Shaping an antibody Fv against a Gloeobacter histidine kinase

An arginine on a helix near the amino terminus marked the site on the target, a histidine kinase from Gloeobacter, of which the sequence shown may be a single domain. In the starting model, this arginine met both chains of the binder, an antibody Fv. Every structure and effect on binding described here was a computed estimate, presumably reasonable but never measured.

Target sequence: MFDDWRIRYLLECLPQIAWTARANGALDCCNKRALDYTGMSGEQLQGWGWKAVVHPKDLPSCLQRGYKATRTGTSYAMEYRLRAGDGNYRWHLMQVQPIRDAEGRIAQWFGTCTDIDAYKSCIRPASDGESGQHES

Starting design: VH: QVQLQQSGAELVRPGASVTLSCKASGYTFTSHLMHWVKQTPVHGLEWIGTILPIFGVTAYNQKFKGKAILTAGKSSSTAYMELRSLTSEDSAVYYCTGLNSVLDYWGQGTLVTVSA VL: DVVMTQTPLSLPVSLGDQASISCRSSQSVVHSNGETGLHWYLQKPGQSPNLLIYKVSNRASGVPDRFSGSGSGTDFTLKISRVEAEDLGVYFCSQTSPKSDTFGGGTKLEIK

Co-folded model of the target and the binder:
Amino acid sequence: MFDDWRIRYLLECLPQIAWTARANGALDCCNKRALDYTGMSGEQLQGWGWKAVVHPKDLPSCLQRGYKATRTGTSYAMEYRLRAGDGNYRWHLMQVQPIRDAEGRIAQWFGTCTDIDAYKSCIRPASDGESGQHES
Amino acid sequence: QVQLQQSGAELVRPGASVTLSCKASGYTFTSHLMHWVKQTPVHGLEWIGTILPIFGVTAYNQKFKGKAILTAGKSSSTAYMELRSLTSEDSAVYYCTGLNSVLDYWGQGTLVTVSA
Amino acid sequence: DVVMTQTPLSLPVSLGDQASISCRSSQSVVHSNGETGLHWYLQKPGQSPNLLIYKVSNRASGVPDRFSGSGSGTDFTLKISRVEAEDLGVYFCSQTSPKSDTFGGGTKLEIK
């Protein structure tokens, strides 16, 4: 558990959103960067409150990947959109790892979310939202 | 049941580098802090730095920035410290220690001797 | 940097004596959660340091009740009510803060 104040200090130094979840995926703790980005309190994000900040189109695959991970016990990564406090969505790379107890059972999940929106913008075609329809 | 087993003594020449290892057992290595401490007769015990293996995040004593590089092998439950550009002032006993904010478990120490 | 000043440097005793070791920090070692990151270690000859007291006054597992810690702010004390032969060695205080650990210079407890 990351309730140790020294571990908390290191998590606050990360240039990424950092979070922990219970074995079932319910959010346990996150760093200040998560609060600052989403504009939400830790209490609002805790448990399953984090679902509210995942883009509706990305939430089903996010939940599916999380469910698959809990059954397989494997690390995973995915890209998804998180809502900022201003209401705008930005692409993030989420990377998730299990923490196991001495019996090999999943005790917690750790994850980071890295803002990759600038990278995604560089890859997209340099045209308005309808140019893809136009070009096809 | 917690054990920290350090690598053996090192005899090295000035200017070289050396990597020390610390194998952890009896606890969840990836989610606990690992610290490194230097001991000399002149300066006593000096904290070098700390790593949280699951994120690979480190913090260093300013005195040892550029001298020491901390890494961890998560699957092997092993912490590493590289000491670079060795001088006679780096001759010391080096400990790995944990867990978390209280240093309640210590390795047996690794003697590093830098000899011209 | 938090400087830890430990006195005395050497403490000669007879077995059965009471012993007292002082540790002073250059600044407060109380964290935002109210905990005090002040700890005591004993290093016996040829051994690694061993934790005796954590967070000012809490005895580590297996440490006899003849050891006690006290203090507040910047001034802390380790007491041994009746020194035994197994207590001989070098005692260190330390502080643990979010940014660093620092150690006192040590106190050698030895037979006079």
């Amino acid at each position: 558990m990351f309730d140790d104040w020294r571990i908390r200090y290191l998590l606050e130094c990360l240039p990424q959103i950092a979070w922990t979840a219970r074995a079932n995926g319910a959010l346990d703790c996150c760093n200040k960067r998560a609060l600052d980005y989403t504009g939400m309190s830790g209490e609002q994000l805790q448990g399953w409150g984090w679902k509210a900040v995942v883009h509706p189109k990305d939430l089903p695959s996010c939940l599916q990947r999380g469910y698959k991970a809990t059954r397989t016990g494997t690390s995973y990564a995915m890209e998804y959109r998180l809502r900022a406090g201003d209401g705008n969505y930005r692409w993030h790379l989420m990377q998730v790892q299990p923490i196991r107890d001495a019996e090999g059972r999943i005790a917690q999940w750790f994850g980071t979310c890295t803002d990759i929106d600038a990278y995604k913008s560089c890859i997209r075609p340099a045209s308005d939202g309808e140019s893809g329809q136009h070009e096809s | 049941q917690v054990q920290l087993q350090q690598s053996g003594a090192e005899l090295v020449r000035p200017g070289a580098s050396v990597t020390l290892s610390c194998k952890a057992s009896g606890y969840t290595f990836t989610s606990h802090l690992m610290h490194w401490v230097k001991q000399t007769p002149v300066h006593g015990l000096e904290w070098i730095g700390t790593i949280l293996p699951i994120f690979g995040v480190t913090a260093y004593n300013q005195k040892f920035k550029g001298k020491a590089i901390l890494t961890a092998g998560k699957s092997s439950s092993t912490a590493y410290m590289e000491l670079r550009s060795l001088t006679s002032e780096d001759s010391a006993v080096y400990y790995c220690t944990g867990l978390n904010s209280v240093l309640d478990y210590w390795g047996q120490g690794t003697l590093v001797t830098v000899s011209a | 940097d938090v400087v830890m000043t430990q006195t005395p440097l050497s403490l000669p005793v007879s077995l059965g004596d009471q012993a007292s070791i002082s540790c002073r920090s250059s600044q407060s070692v109380v964290h935002s959660n109210g905990e005090t990151g002040l700890h005591w270690y004993l290093q016996k000859p040829g051994q690694s340091p061993n934790l005796l007291i954590y967070k000012v006054s809490n005895r580590a597992s297996g440490v006899p009740d003849r050891f006690s810690g006290s203090g507040s702010g910047t001034d802390f004390t380790l007491k041994i009510s009746r020194v035994e032969a197994e207590d001989l060695g070098v005692y260190f205080c330390s502080q643990t803060s979010p940014k660093s650990d620092t150690f006192g210079g040590g106190t050698k407890l030895e037979i006079k």

Residues were numbered sequentially along each chain, not by an antibody convention. The arginine, target Arg6, formed a salt bridge with light-chain Asp101 and a hydrogen bond with heavy-chain Thr50. On the same helix, target Trp5 and Tyr9 lay against CDR-L3, the third binding loop of the light chain, while CDR-H3 of the heavy chain met target Asp4. CDR-H2 covered a hydrophobic surface running from target Ile7, Leu10, Leu11 and Leu14 to the strand residues Ile99 and Phe110.

Design 1 combined heavy-chain p.Ile54Val and p.Ala59Pro in CDR-H2, and the result was a predicted loss. Valine kept the isoleucine's backbone hydrogen bond to target Gln97 and its packing against Gln97, Ile99 and Phe110. Proline lay more closely against target Leu10 than alanine had, while heavy-chain Phe55 exchanged target Thr112 for Ile7 and Leu10. These contacts did not explain the loss. The smaller valine may have filled its space less well, or proline may have strained the backbone.

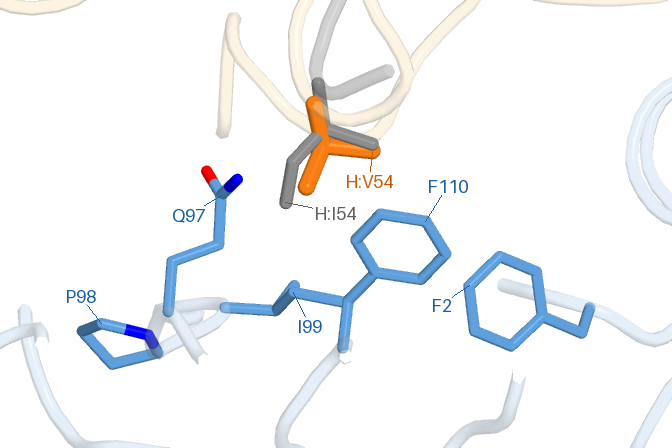
Heavy-chain p.Ile54Val beside target Gln97, Ile99 and Phe110, with the old side chain gray, the new one orange and target residues blue. Here and below, any dashes link polar atoms that lie close in one sampled model; the text counts only contacts that most of the models share.

Design 2 introduced heavy-chain p.Val57Pro in CDR-H2 and light-chain p.Asn33Asp in CDR-L1, and the modelled interface improved. Valine had rested on target Leu10 and Leu14, whereas proline made no consistent contact. Light-chain residue 33 only grazed target Trp5 in either form, and heavy-chain Ser31 gained contact with target Met1. Proline may have favored a useful loop shape, but the contacts gave no clear explanation, and neither substitution could be credited alone. Both were carried forward in the running best.

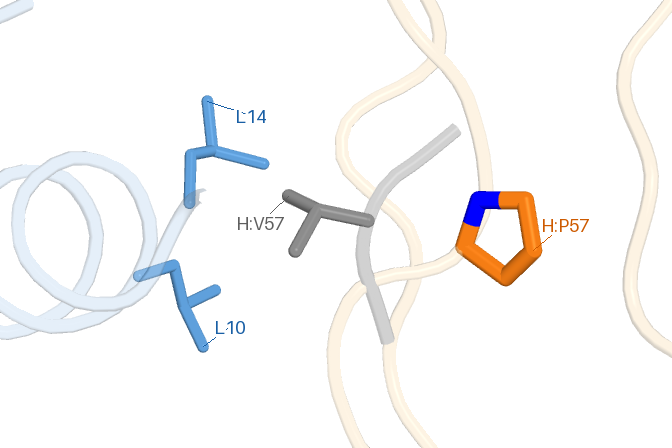
Heavy-chain p.Val57Pro with target Leu10 and Leu14.

Design 3 paired heavy-chain p.Leu52Asp in CDR-H2 with light-chain p.Thr96Met in CDR-L3 and was predicted to be severely damaging. The leucine had packed against target Ile7 and the threonine against target Trp5, but the variant could not be placed reliably on the target. Burying a carboxylate against a hydrophobic surface is costly, which made aspartate a plausible cause, although the longer methionine may also have interfered.

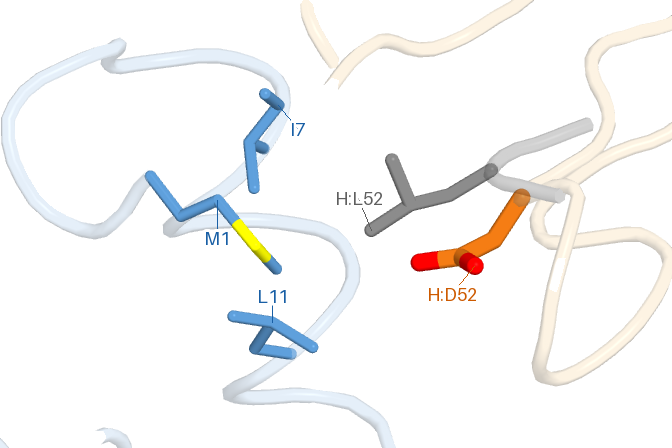
Heavy-chain p.Leu52Asp, overlaid on the earlier pose, with target Met1, Ile7 and Leu11.

In design 4, heavy-chain p.Ser101Thr in CDR-H3 brought a predicted gain. Like serine, threonine hydrogen-bonded to target Asp4 and packed against Trp5, and it also restored a backbone hydrogen bond to Asp4 seen in the starting model. Light-chain Thr96 drew away from target Trp5, but light-chain Asp33 now hydrogen-bonded to that tryptophan and light-chain Glu35 lay against it. Light-chain Ser97 also gained a backbone hydrogen bond to target Arg6. Threonine's extra methyl group probably steadied the loop while preserving the hydroxyl. This design became the running best.

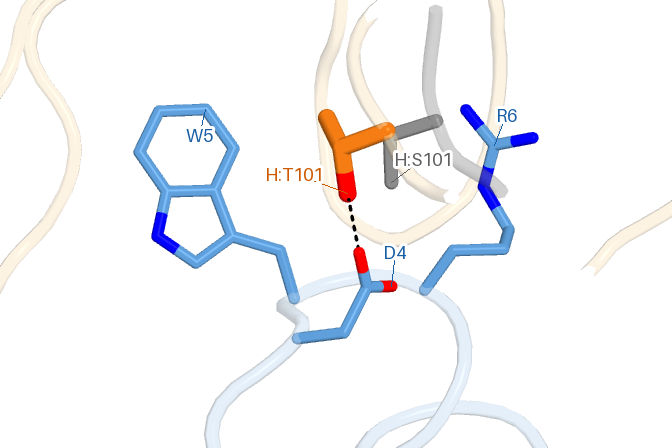
Heavy-chain p.Ser101Thr with target Asp4, Trp5 and Arg6.

Design 5 carried heavy-chain p.Ser31Asn in CDR-H1, and the modelled interface deteriorated. Both side chains lay against target Met1 and Ile99, so the contacts left the result unexplained. A larger polar amide may have been harder to accommodate beside these nonpolar residues.

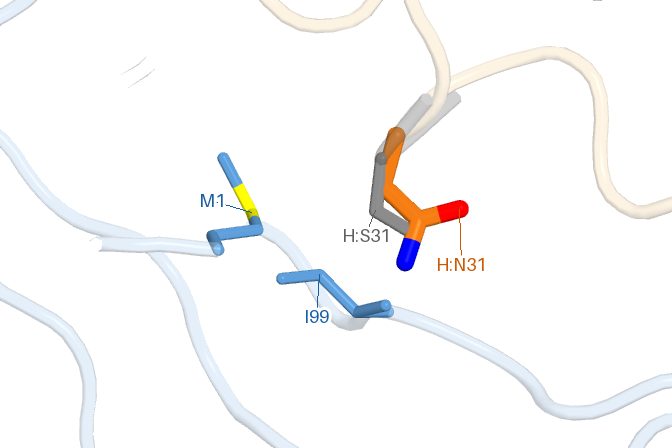
Heavy-chain p.Ser31Asn with target Met1 and Ile99.

In design 6, heavy-chain p.Leu52Val produced a large predicted loss. Leucine had reached target Met1, Ile7 and Leu11 in the running best, whereas valine merely brushed Ile7 and Leu10. Neighboring residues found some new packing, but heavy-chain Leu33 lost target Ile7, and heavy-chain Ile54 lost its backbone hydrogen bond to target Gln97. Hydrophobic character alone thus seemed insufficient. The position appeared to need leucine's length and shape as well, a reading that also fitted the earlier aspartate.

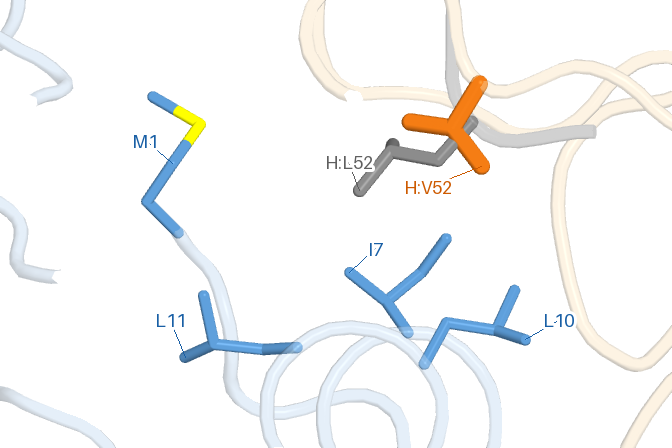
Heavy-chain p.Leu52Val with target Met1, Ile7, Leu10 and Leu11.

Design 7 placed light-chain p.Pro98Tyr in CDR-L3 and was predicted to be highly damaging. Proline had packed against target Trp5 and Tyr9 while its backbone hydrogen-bonded to Arg6. Tyrosine retained only a glancing contact with Trp5, and the hydrogen bonds from light-chain Asp33 to target Trp5 and from heavy-chain Ile54 to target Gln97 disappeared. Proline's compact ring probably both fitted the helix surface and held the loop in shape.

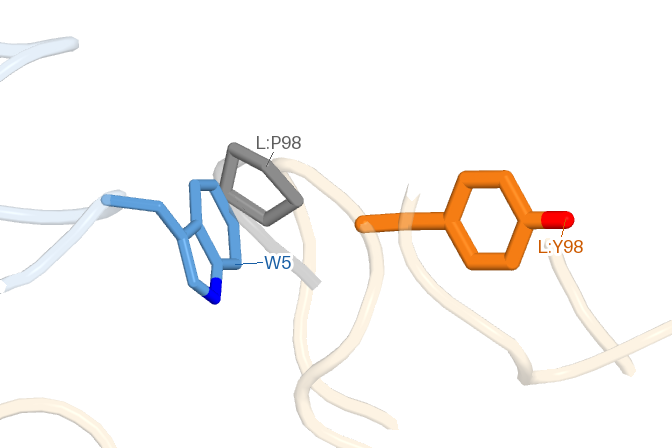
Light-chain p.Pro98Tyr beside target Trp5, with the earlier binder overlaid on the new pose.

With light-chain p.Pro98Trp in design 8, the modelled interface deteriorated sharply. No dependable arrangement of the complex emerged to replace proline's contacts with target Trp5, Arg6 and Tyr9. As with tyrosine, a large aromatic group apparently could not stand in for a small, rigid residue, even beside aromatic partners.

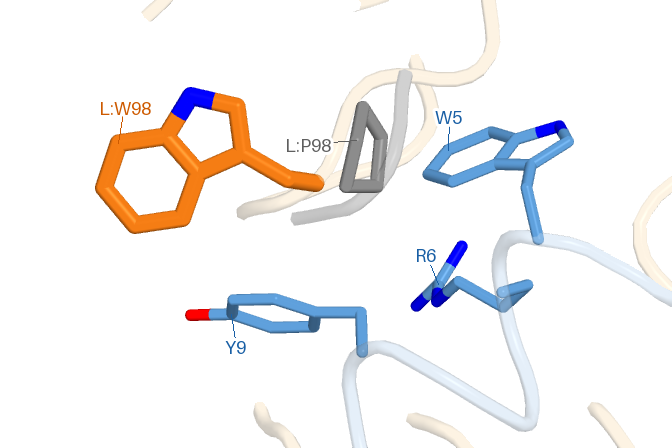
Light-chain p.Pro98Trp with target Trp5, Arg6 and Tyr9.

Design 9 altered the adjacent position with light-chain p.Ser97Phe, giving a large predicted loss. The backbone hydrogen bond to target Arg6 survived, but packing was lost between heavy-chain Phe55 and target Gln16, heavy-chain Asn100 and target Asp4, and light-chain Asp33 and target Trp5. Such scattered changes suggested that the bulky ring had disturbed the seating of several loops.

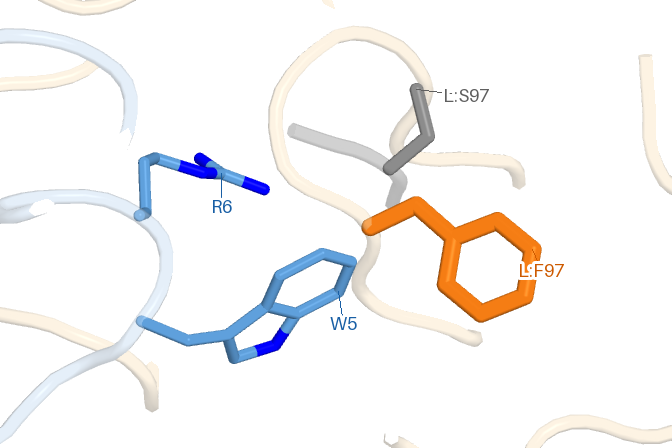
Light-chain p.Ser97Phe with target Trp5 and Arg6.

Design 10 joined heavy-chain p.His35Asp in CDR-H1 to light-chain p.Pro98Tyr, a pair predicted to be severely damaging. The histidine had only skimmed target Arg6. An aspartate might in principle attract that arginine, but the model gave no trustworthy complex in which to look for this. Tyrosine had already been very costly alone, so the effect of aspartate remained unknown, beyond its failure to compensate.

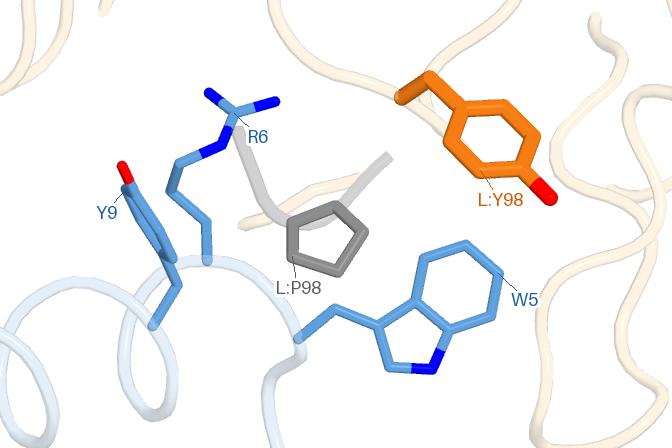
Light-chain p.Pro98Tyr, overlaid on the earlier pose, with target Trp5, Arg6 and Tyr9.

Design 11 carried heavy-chain p.Phe55Leu in CDR-H2 and was predicted to be advantageous. Phenylalanine had touched target Leu14, Gln16, Phe110 and Thr112. Leucine kept only the hydrophobic partners, Leu14 and Phe110, while neighboring heavy-chain Ile54 regained packing against target Gln97. The smaller side chain may have let the loop settle more comfortably, with fit mattering more than breadth of contact. The substitution joined the running best.

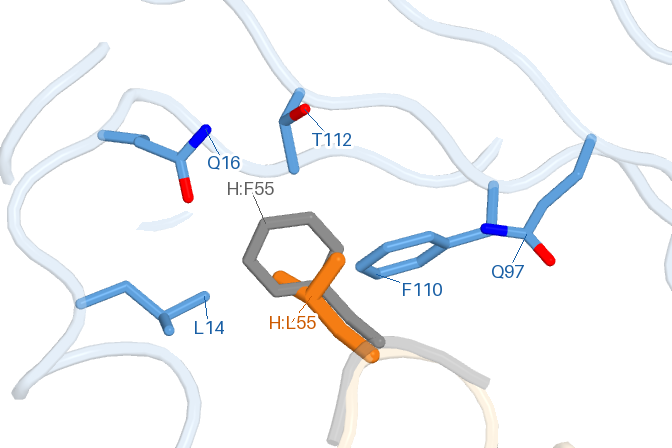
Heavy-chain p.Phe55Leu with target Leu14, Gln16, Gln97, Phe110 and Thr112.

In design 12, light-chain p.Thr96Ser and p.Pro98Lys together caused a large predicted loss. The threonine had been only marginally in touch with target Trp5 and Arg6, whereas the proline had engaged both, along with Tyr9. The variant had no reliable placement. Exchanging proline for a flexible, positively charged residue near target Arg6 seemed the likelier cause, although the substitutions were not separated.

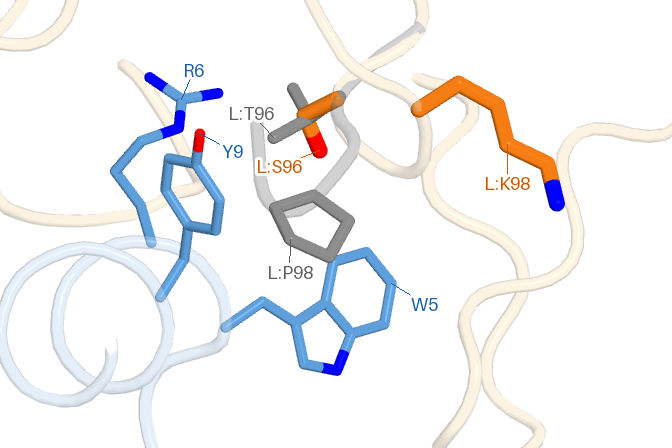
Light-chain p.Pro98Lys and p.Thr96Ser, overlaid on the earlier pose, with target Trp5, Arg6 and Tyr9.

Design 13 combined light-chain p.Pro98Lys with p.Ser100Thr in the same loop, and the modelled interface deteriorated greatly. Both original residues had made backbone hydrogen bonds to target Arg6, and the new complex was too uncertain to interpret. Threonine's share could not be judged, but the result agreed with the other designs that lacked this proline.

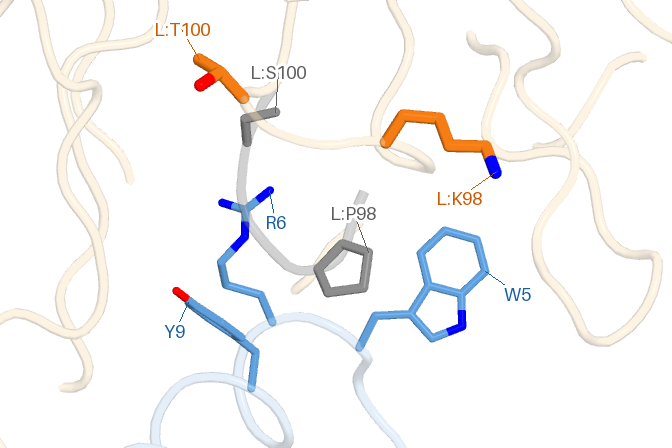
Light-chain p.Pro98Lys and p.Ser100Thr, overlaid on the earlier pose, with target Trp5, Arg6 and Tyr9.

Heavy-chain p.Ile54Trp, in design 14, was predicted to be strongly damaging. Isoleucine had rested against target Gln97, Ile99 and Phe110. Tryptophan hydrogen-bonded to Gln97 but left Ile99, lying instead across Phe110, Gly111 and Thr112. Heavy-chain Leu55 shifted from target Phe110 to Thr112, and heavy-chain Ser31 and Leu52 lost target Met1 and Ile7, respectively. The large indole seemed to have made its own contacts at the expense of its neighbors' hydrophobic packing.

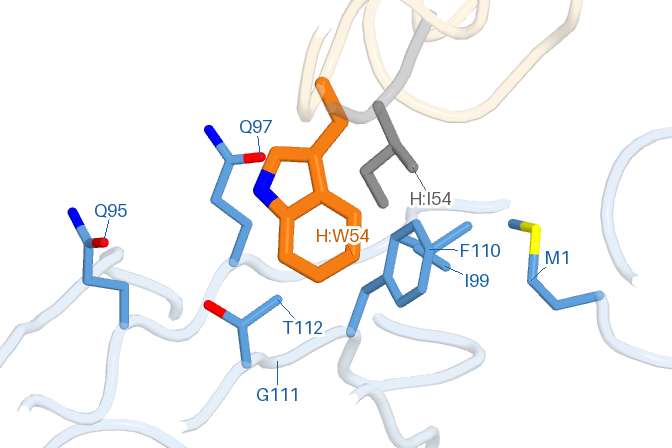
Heavy-chain p.Ile54Trp with target Gln97, Ile99, Phe110, Gly111 and Thr112.

Design 15 introduced light-chain p.Lys99Arg in CDR-L3, which was predicted to be tolerated, leaving the interface essentially unchanged. Both residues lay against target Tyr9, presumably because either long, positively charged side chain suited the aromatic ring. With no clear advantage to arginine, the running best kept lysine.

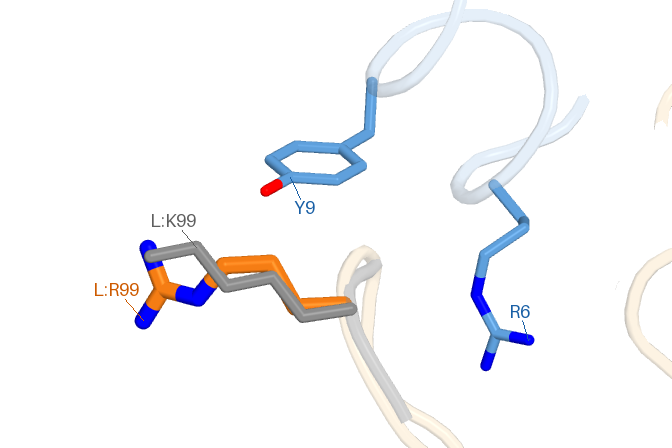
Light-chain p.Lys99Arg with target Arg6 and Tyr9.

Design 16 paired light-chain p.His31Tyr in CDR-L1 with light-chain p.Lys99Pro, and a large predicted loss followed. The histidine had packed against target Trp5 and the lysine against Tyr9, but the variant could not be positioned with any certainty. Tyrosine may have crowded the tryptophan, or a second consecutive proline may have distorted CDR-L3. Neither effect was isolated.

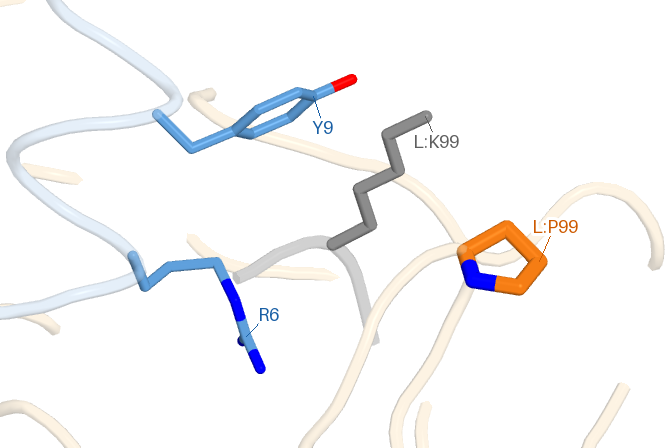
Light-chain p.Lys99Pro, overlaid on the earlier pose, with target Arg6 and Tyr9.

The overall best was design 11, carrying heavy-chain p.Phe55Leu, p.Val57Pro and p.Ser101Thr with light-chain p.Asn33Asp. It represented a large predicted gain over the start, with a confidently modelled interface in which heavy-chain Pro57 had come to rest against target Leu10.

Final design: VH: QVQLQQSGAELVRPGASVTLSCKASGYTFTSHLMHWVKQTPVHGLEWIGTILPILGPTAYNQKFKGKAILTAGKSSSTAYMELRSLTSEDSAVYYCTGLNTVLDYWGQGTLVTVSA VL: DVVMTQTPLSLPVSLGDQASISCRSSQSVVHSDGETGLHWYLQKPGQSPNLLIYKVSNRASGVPDRFSGSGSGTDFTLKISRVEAEDLGVYFCSQTSPKSDTFGGGTKLEIK

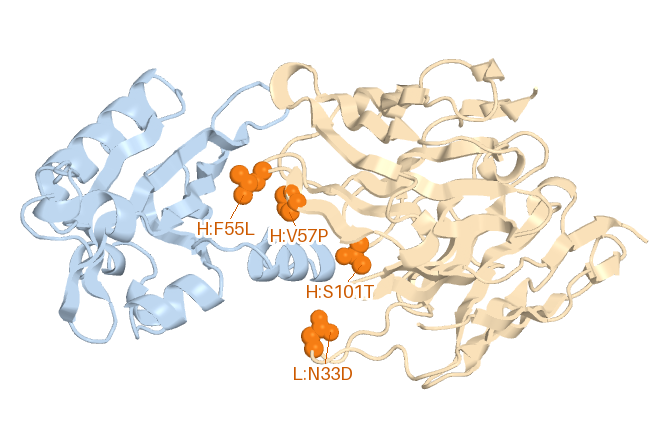
The whole final complex, with the target pale blue, the binder pale orange and the side chains that differ from the start as orange spheres.

Taken together, the predictions favored a binder that surrounded target Arg6 with light-chain Asp101, heavy-chain Thr50 and the backbone of CDR-L3, although the first two were never varied. Within that loop they favored a small serine at light-chain 97, proline at 98, and lysine or arginine at 99 against target Tyr9. Target Asp4 and Trp5 were best served by threonine at heavy-chain 101, accompanied by light-chain His31 and Asp33, whose individual contributions were not tested.

On the hydrophobic surface, the predictions favored medium-sized aliphatic side chains: leucine at heavy-chain 52 and 55 and isoleucine at 54, with serine preferred to asparagine at heavy-chain 31. They argued against shortening heavy-chain Leu52 and, less certainly, against giving it a charge. They also disfavored every tested replacement of light-chain Pro98, and large aromatic rings at light-chain 97 or heavy-chain 54.